# Mutations in a nanobody designed against a RelE/ParE family toxin

The target was a type II toxin-antitoxin system RelE/ParE family toxin from a Microbacteriaceae bacterium.

Target sequence: MLDSPEWTLEWSLKADRQIRKLDKSVVQRVLRKLEWLKQNPNPRELLTELKDNWAGCYRLRIQEYRVILEILEGTHTLLVLEVGHRKDIYSDQ

Starting nanobody, numbered sequentially rather than by an antibody scheme: EVQLVESGGGLVQAGGSLRLSCVASGITVENRRLAWYRQPPGNERDWVATIAVSGIGYADSVKGRFTVSRDNAKNTLYLQMNSLEPEDTATYYCWDYVAAIWGQGTLVTVSS

A model of the two together, with the target as the first chain:
């Protein structure tokens, strides 16, 4: 049994549409990495903080793919805002 | 159904001020990650400002002149625009990061 509760994973409508367009092997890799992340009590330690329009958000790297997420401490939630290939997830930061 | 409705745009002389409003329905603006973007005529949408629990950010071109805020009782996002310049001429949109919904936009024209 874990000593702390797992984070809840939630998806924006945009991120849901984006992941549906990815190849199944990519989806599997992304989901496996997110499952690993939500089990860590301090997920921001495993992530890169973003700035500008993504201020307060974080980036998870999966090979050439990126997940942009917000950590909602009050509800113990990792909210996935975007997911896609790094060329499509252009850093406006 | 999430809806965002912008208002407050208009014609203003350079150096002037305007306050834009974005009234939300179907969501609560409190604790929501929301932004203002603008689209100058014939150009792409550019980020202006973001407000979220995790942080507030401004584009370099508007820092010190624009302020984003929200009124939870009115379920409204605001953009206070001061010291307006002709380059601020654009249609201004509010954006909900979670629902991926844009408002219809409100036109701001700054004359020299």
């Amino acid at each position: 049994m874990l000593d702390s509760p797992e984070w809840t994973l939630e998806w924006s409508l945009k991120a849901d549409r984006q992941i549906r367009k990815l190849d199944k092997s990519v989806v599997q890799r992304v989901l496996r990495k997110l499952e690993w992340l939500k089990q860590n009590p301090n997920p921001r330690e495993l992530l890169t903080e973003l700035k500008d329009n993504w201020a307060g958000c974080y980036r998870l790297r999966i090979q050439e793919y990126r997940v942009i997420l917000e950590i909602l401490e009050g509800t113990h939630t990792l909210l996935v805002l975007e997911v896609g290939h790094r060329k499509d997830i252009y850093s406006d930061q | 159904e999430v809806q965002l409705v912008e208002s407050g745009g208009g014609l203003v002389q350079a150096g002037g001020s305007l306050r834009l409003s974005c009234v939300a329905s179907g969501i609560t603006v409190e604790n929501r990650r929301l932004a203002w973007y603008r689209q100058p005529p014939g150009n792409e949408r550019d980020w202006v400002a973001t407000i979220a629990v995790s942080g507030i950010g401004y584009a370099d071109s508007v820092k010190g002149r624009f302020t984003v805020s929200r009124d939870n009782a009115k379920n409204t996002l605001y953009l206070q625009m001061n010291s307006l310049e002709p380059e601020d001429t654009a249609t201004y949109y509010c954006w909900d990061y979670v629902a991926a919904i844009w408002g219809q936009g409100t036109l701001v024209t700054v004359s020299s």

All structures and effects were computational predictions, with nothing measured in the laboratory.

## 1. V98F

Val98, in the nanobody's CDR3, made a backbone-to-backbone hydrogen bond with target Leu13. With V98F, the design was predicted to bind far better and became the running best.

Phe98 packed against target Trp11, Ser12, Leu13 and Leu79, and its backbone bonded to both Leu13 and Lys14. The ring probably covered a largely nonpolar patch that valine could not reach, outweighing the loss of binder Thr50's hydrogen bond to the target Asn53 backbone.

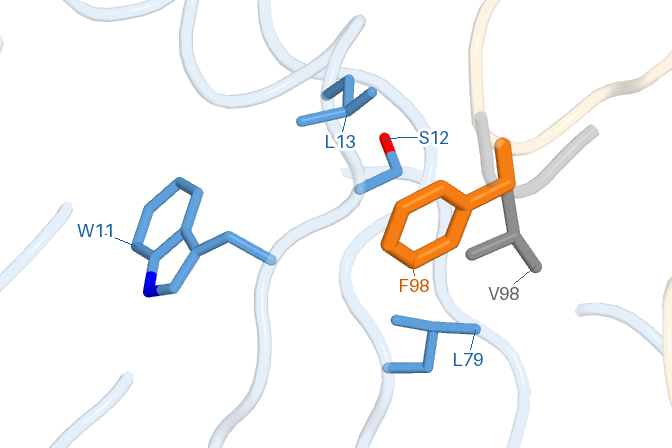
V98F beside target Trp11, Ser12, Leu13 and Leu79, with the old side chain gray, the new one orange and target residues blue. In every panel, a dashed line is a polar contact in that particular model; the text counts only contacts that most of the models share.

## 2. R33M + F98T

Arg33, in CDR1, formed a salt bridge with target Glu70, hydrogen-bonded to the Asn53 and Ala55 backbones, and lay against Trp54 and Cys57. Phe98 covered the patch around target Leu13 and Leu79. Predicted affinity was far lower for R33M + F98T.

No reliable binding mode emerged. Methionine lacks arginine's charge and side-chain hydrogen-bond donors, and threonine lacks the ring, so either mutation could have been responsible.

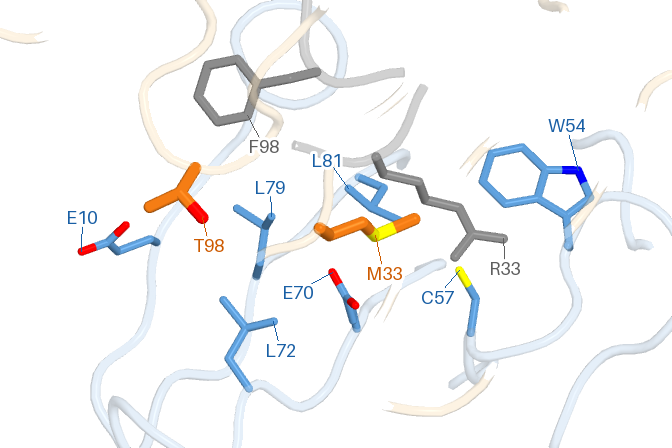
R33M and F98T with target Trp54, Cys57, Glu70, Leu72, Leu79 and Leu81.

## 3. S54L + Y97I

In CDR2, Ser54 touched target Gly56 and hydrogen-bonded to Glu70. In CDR3, Tyr97 rested on target Trp54 and bonded to the Asn53 backbone. S54L + Y97I was predicted to impair binding severely.

The complex could not be modelled with confidence. Both replacements removed a hydroxyl, and isoleucine also gave up the aromatic surface facing Trp54, but their effects were not separated.

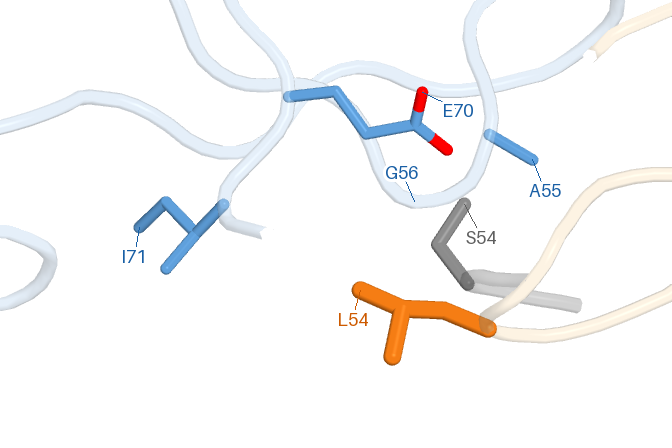
S54L, overlaid on the earlier design's pose, near target Ala55, Gly56, Glu70 and Ile71.

## 4. A52F + F98M

Ala52, in CDR2, only grazed target Glu70, whereas Phe98 packed on Trp11, Ser12, Leu13 and Leu79. Together, A52F + F98M was predicted to be highly damaging.

Phe52 reached target Ala55 and Gly56, but binder Ser54 lost its contacts with Gly56 and Glu70. Met98 retained only the Ser12 and Leu79 packing and the Leu13 backbone bond, and binder Ala99 lost its backbone hydrogen bond to target Arg17. Crowding in CDR2 and poorer coverage by CDR3 may both have contributed.

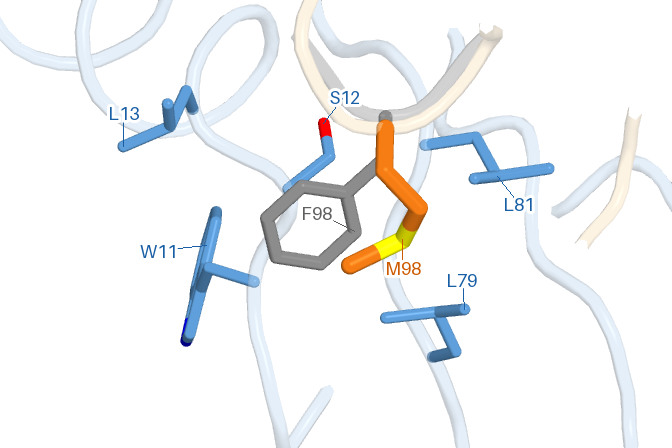
F98M with target Trp11, Ser12, Leu13, Leu79 and Leu81.

## 5. A52K

Binder Ala52, at the fringe of target Glu70, was mutated alone. The A52K mutant was predicted to bind far worse.

Its placement on the target was uncertain. Although lysine could in principle pair with Glu70, the position probably had too little room for a long side chain.

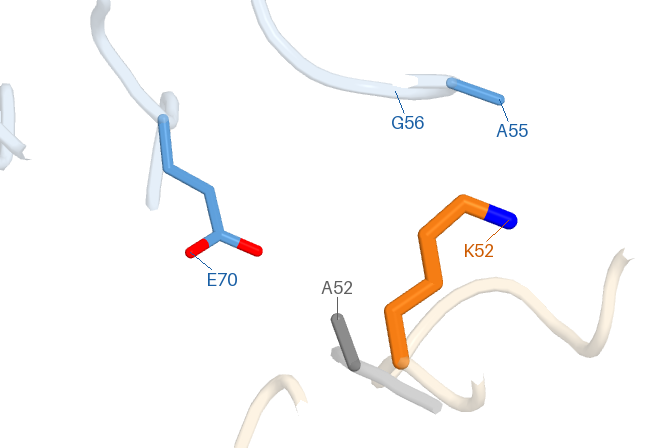
A52K near target Ala55, Gly56 and Glu70.

## 6. R33K + V53I

Arg33 bridged target Glu70 and the Asn53 and Ala55 backbones, while Val53, in CDR2, had only marginal contact with Glu70. For R33K + V53I, predicted affinity fell sharply.

The mutant had no dependable docked structure. Lysine preserves the charge but lacks the flat guanidinium group that lets arginine hold several partners at once. The extra bulk of Ile53 was another possible cause.

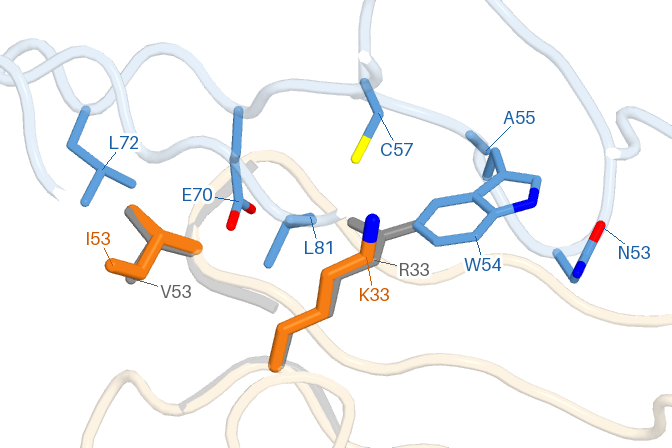
R33K and V53I, superimposed on the earlier design's pose, with target Asn53, Trp54, Ala55, Cys57 and Glu70.

## 7. R33Y + F98E

The mutations R33Y + F98E replaced the arginine paired with target Glu70 and the ring lying on Leu13 and Leu79. They were predicted to make binding much worse.

No convincing complex was obtained. Tyrosine cannot form the salt bridge, and glutamate would bring a charge to a mostly nonpolar surface, so both were plausible liabilities.

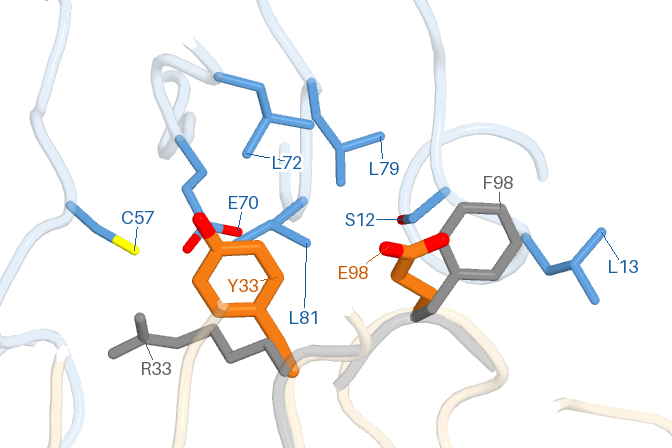
R33Y and F98E, placed on the earlier design's pose, with target Ser12, Leu13, Cys57, Glu70 and Leu79.

## 8. Y97N + F98W

Tyr97 engaged target Asn53 and Trp54, and its neighbour Phe98 engaged Trp11 through Lys14, along with Leu79. Y97N + F98W was predicted to impair binding greatly.

Asn97 merely brushed target Trp54 and Leu81. Trp98 kept the Leu13 backbone bond but lay toward Leu72, Leu79 and Leu81, hydrogen-bonding to Glu70. Binder Arg33 gained packing on Glu70 and Ser54 a bond to the Gly56 backbone, while binder Tyr37 and Ala99 lost their bonds to Asn53 and Arg17, respectively. The new contacts apparently did not make up for those given up.

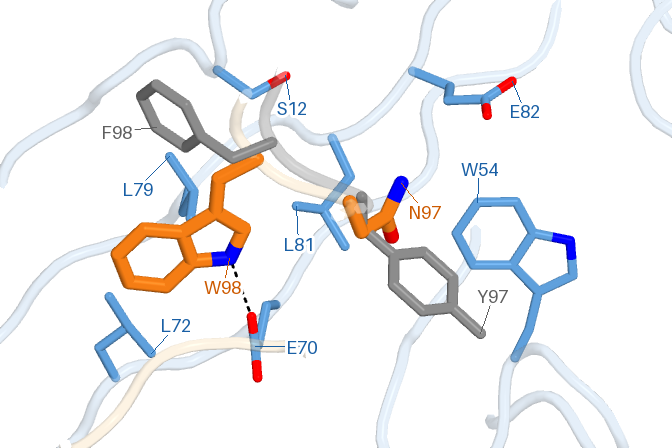
Y97N and F98W with target Ser12, Trp54, Glu70, Leu72, Leu79 and Leu81.

## 9. V53A + G55A

In CDR2, Val53 sat at the edge of target Glu70, and Gly55 had no consistent target contact. V53A + G55A was predicted to be advantageous, and this mutant became the running best.

Binder Ala53 still only grazed Glu70, and binder Ala55 lightly touched target Ala55 and Gly56. Binder Ser54 lost its Gly56 packing and its Glu70 hydrogen bond. The contacts did not explain the gain, which might have reflected less bulk at position 53 or a stiffer loop at position 55.

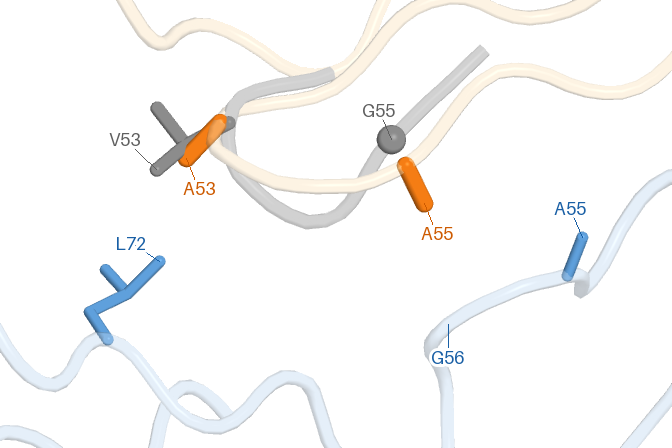
V53A and G55A near target Ala55, Gly56 and Leu72.

## 10. A52V + F98W

In the running best, Ala52 remained just within reach of target Glu70, and Phe98 packed on Ser12, Leu13 and Leu79. The A52V + F98W mutant had a much lower predicted affinity.

It could not be positioned reliably. Both side chains had grown, and either branched valine or the wider indole ring may have exceeded the available space.

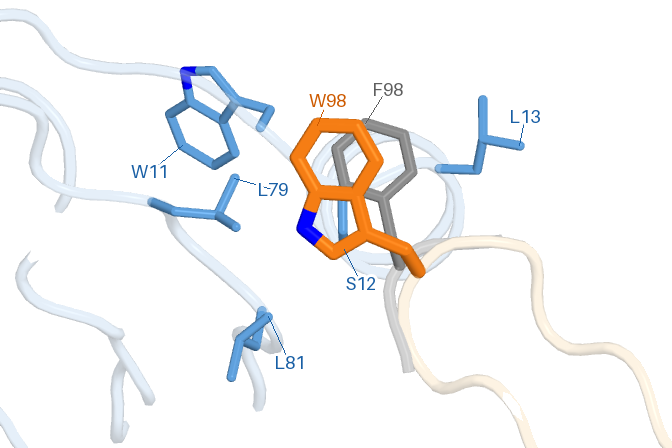
F98W with target Trp11, Ser12, Leu13, Leu79 and Leu81.

## 11. R33V + A52Y

Arg33 contacted target Asn53, Trp54, Ala55, Cys57 and Glu70, whereas Ala52 scarcely met Glu70. R33V + A52Y was predicted to be severely damaging.

The binding mode was left unresolved. Valine is too short and nonpolar to reproduce arginine's bonds, and tyrosine may have crowded CDR2, as suspected for other large residues at position 52.

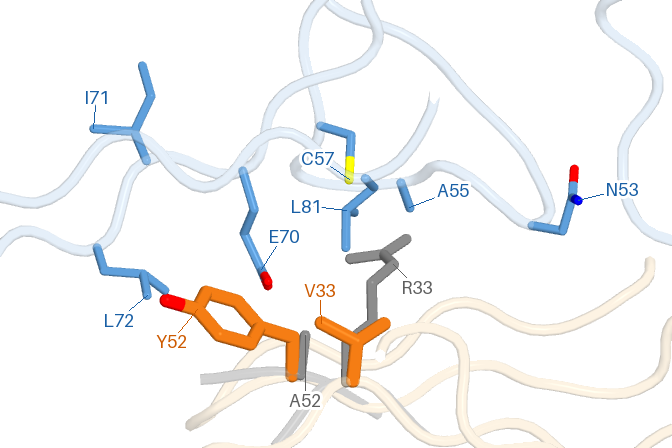
R33V and A52Y, overlaid on the earlier design's pose, with target Asn53, Ala55, Cys57, Glu70 and Ile71.

## 12. A55F + Y97D

Binder Ala55 lightly touched target Ala55 and Gly56, and Tyr97 held target Trp54 and the Asn53 backbone. With A55F + Y97D, the nanobody was predicted to bind far worse.

No trustworthy complex resulted. Aspartate would offer little surface to Trp54 and could not ordinarily donate a hydrogen bond from its side chain, although the bulk of Phe55 may also have mattered.

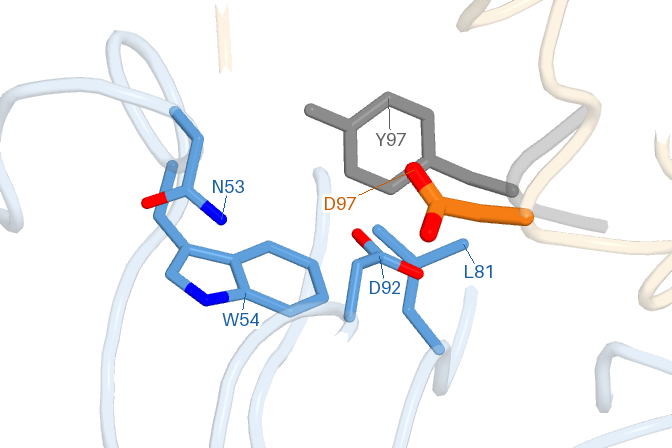
Y97D, superimposed on the earlier design's pose, with target Asn53, Trp54, Leu81 and Asp92.

## 13. A52G + F98H

Ala52 bordered target Glu70, while Phe98 packed on Ser12, Leu13 and Leu79 and made backbone bonds with Leu13 and Lys14. A52G + F98H was predicted to improve binding and was carried forward into the running best.

His98 preserved those contacts and added a side-chain hydrogen bond to the Leu13 backbone. Gly52 itself hardly touched Glu70, but the backbone of binder Ala53 now bonded to that residue. Glycine may have let CDR2 settle closer, while histidine combined a flat ring with polar bonding. Neither mutation was tested alone.

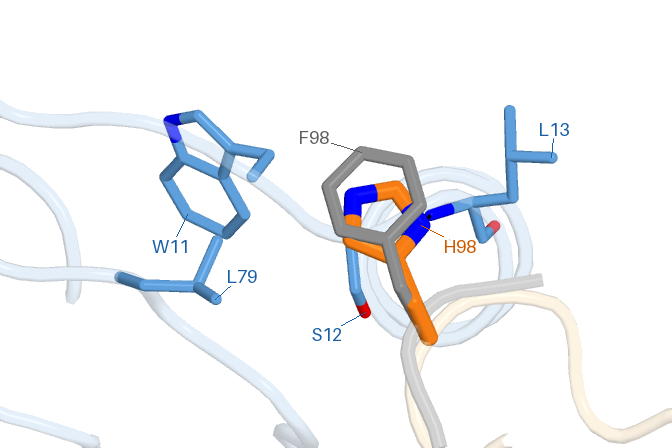
F98H with target Trp11, Ser12, Leu13 and Leu79.

## 14. A100E

Ala100, in CDR3, packed against target Lys14. Predicted affinity was far lower after A100E.

Glu100 kept that packing and formed salt bridges with target Lys14 and Arg17, but binder Ala99 lost its backbone hydrogen bond to Arg17. The contacts only partly explained so large a drop. Exposed salt bridges often contribute little once the cost of shedding water is paid, and these may have disturbed the loop's fit.

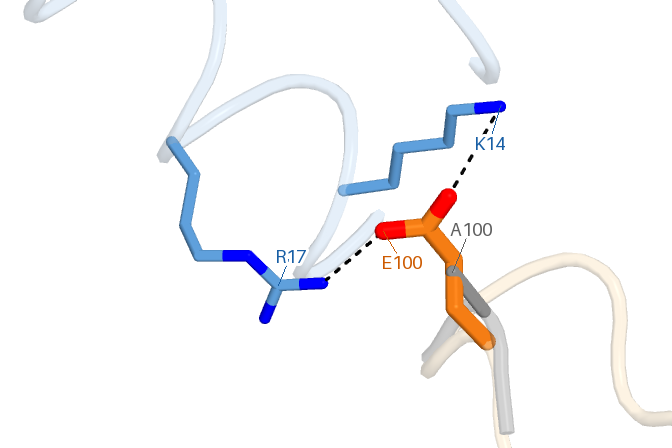
A100E with target Lys14 and Arg17.

## 15. T50A + A99V

Thr50, in CDR2, had only slight contact with target Asn53, and Ala99, in CDR3, bonded through its backbone to target Arg17. T50A + A99V was predicted to bind worse than the running best.

Both contacts persisted, but framework Tyr37 lost its hydrogen bond to target Asn53. Removing the threonine may have loosened the surroundings of Asn53, though an effect of Val99 could not be excluded.

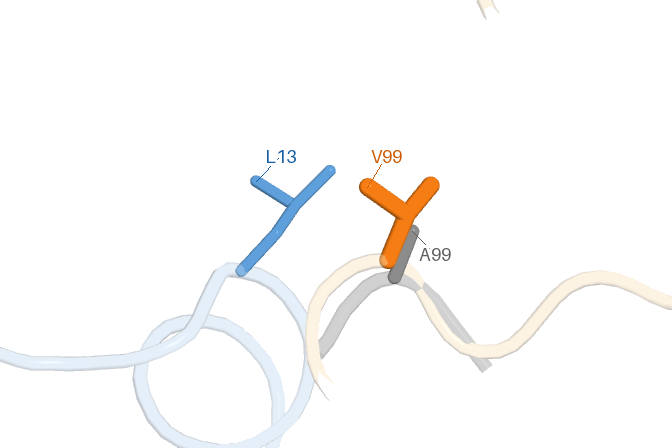
A99V near target Leu13.

## 16. G52D + H98W

Binder Gly52 lay at the margin of target Glu70, and His98 both packed on and hydrogen-bonded to the segment around target Leu13. G52D + H98W was predicted to impair binding heavily.

The model gave no confident arrangement of the two proteins. Aspartate would add bulk and negative charge near Glu70, and tryptophan may have been too large to sit as histidine had.

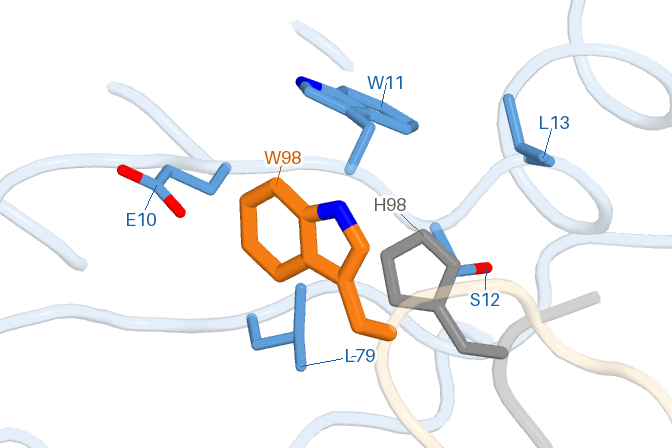
H98W with target Glu10, Trp11, Ser12, Leu13 and Leu79.

## 17. A55W + H98L

Binder Ala55 skimmed target Ala55 and Gly56, and His98 packed on Ser12, Leu13 and Leu79, with its side chain bonded to the Leu13 backbone. A55W + H98L was predicted to bind much worse.

Trp55 packed on target Ala55 and Gly56. Leu98 kept the backbone bonds and the Ser12 and Leu79 contacts and reached Leu81, but lost both the packing and the side-chain bond to Leu13. That loss, or strain from the large residue in CDR2, probably outweighed the added contact.

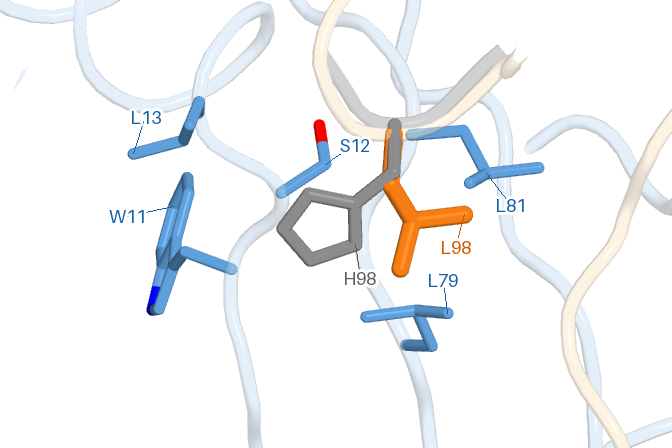
H98L with target Trp11, Ser12, Leu13, Leu79 and Leu81.

## Final design and what the predictions favored

The best design overall was mutant 13, which carried A52G + V53A + G55A + V98H relative to the start. It had a confidently modelled interface and was predicted to bind far better than the starting nanobody.

Final sequence: EVQLVESGGGLVQAGGSLRLSCVASGITVENRRLAWYRQPPGNERDWVATIGASAIGYADSVKGRFTVSRDNAKNTLYLQMNSLEPEDTATYYCWDYHAAIWGQGTLVTVSS

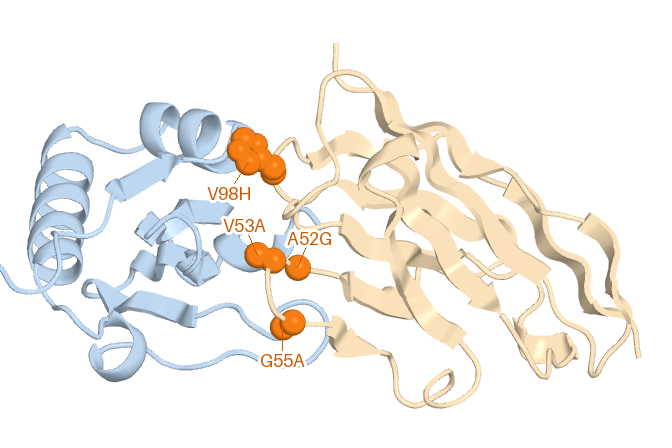
The final complex, with the target pale blue, the binder pale orange and side chains differing from the start shown as orange spheres.

The predictions favored a compact, flat ring at binder position 98, either phenylalanine or histidine, covering target Ser12, Leu13 and Leu79 while the backbone bonded to Leu13 and Lys14. Beside it, Ala99 bonded to target Arg17 and Ala100 packed on Lys14.

Around target Asn53, Trp54 and Glu70, they favored keeping binder Arg33, with its salt bridge and hydrogen bonds, and Tyr97, with its ring and hydroxyl. Every mutant lacking either was predicted to bind far worse, though each carried a second mutation. Framework Tyr37 bonded to target Asn53, and Trp47 packed on target Asp52 and Asn53. In CDR2, small residues at positions 52, 53 and 55 appeared best suited to the surface near target Gly56 and Glu70.

The predictions argued against anything larger than alanine at binder position 52 and against glutamate at position 100, despite its salt bridges. On the evidence of double mutants alone, they also disfavored large aromatics at position 55 and tryptophan or non-aromatic replacements for the ring at position 98.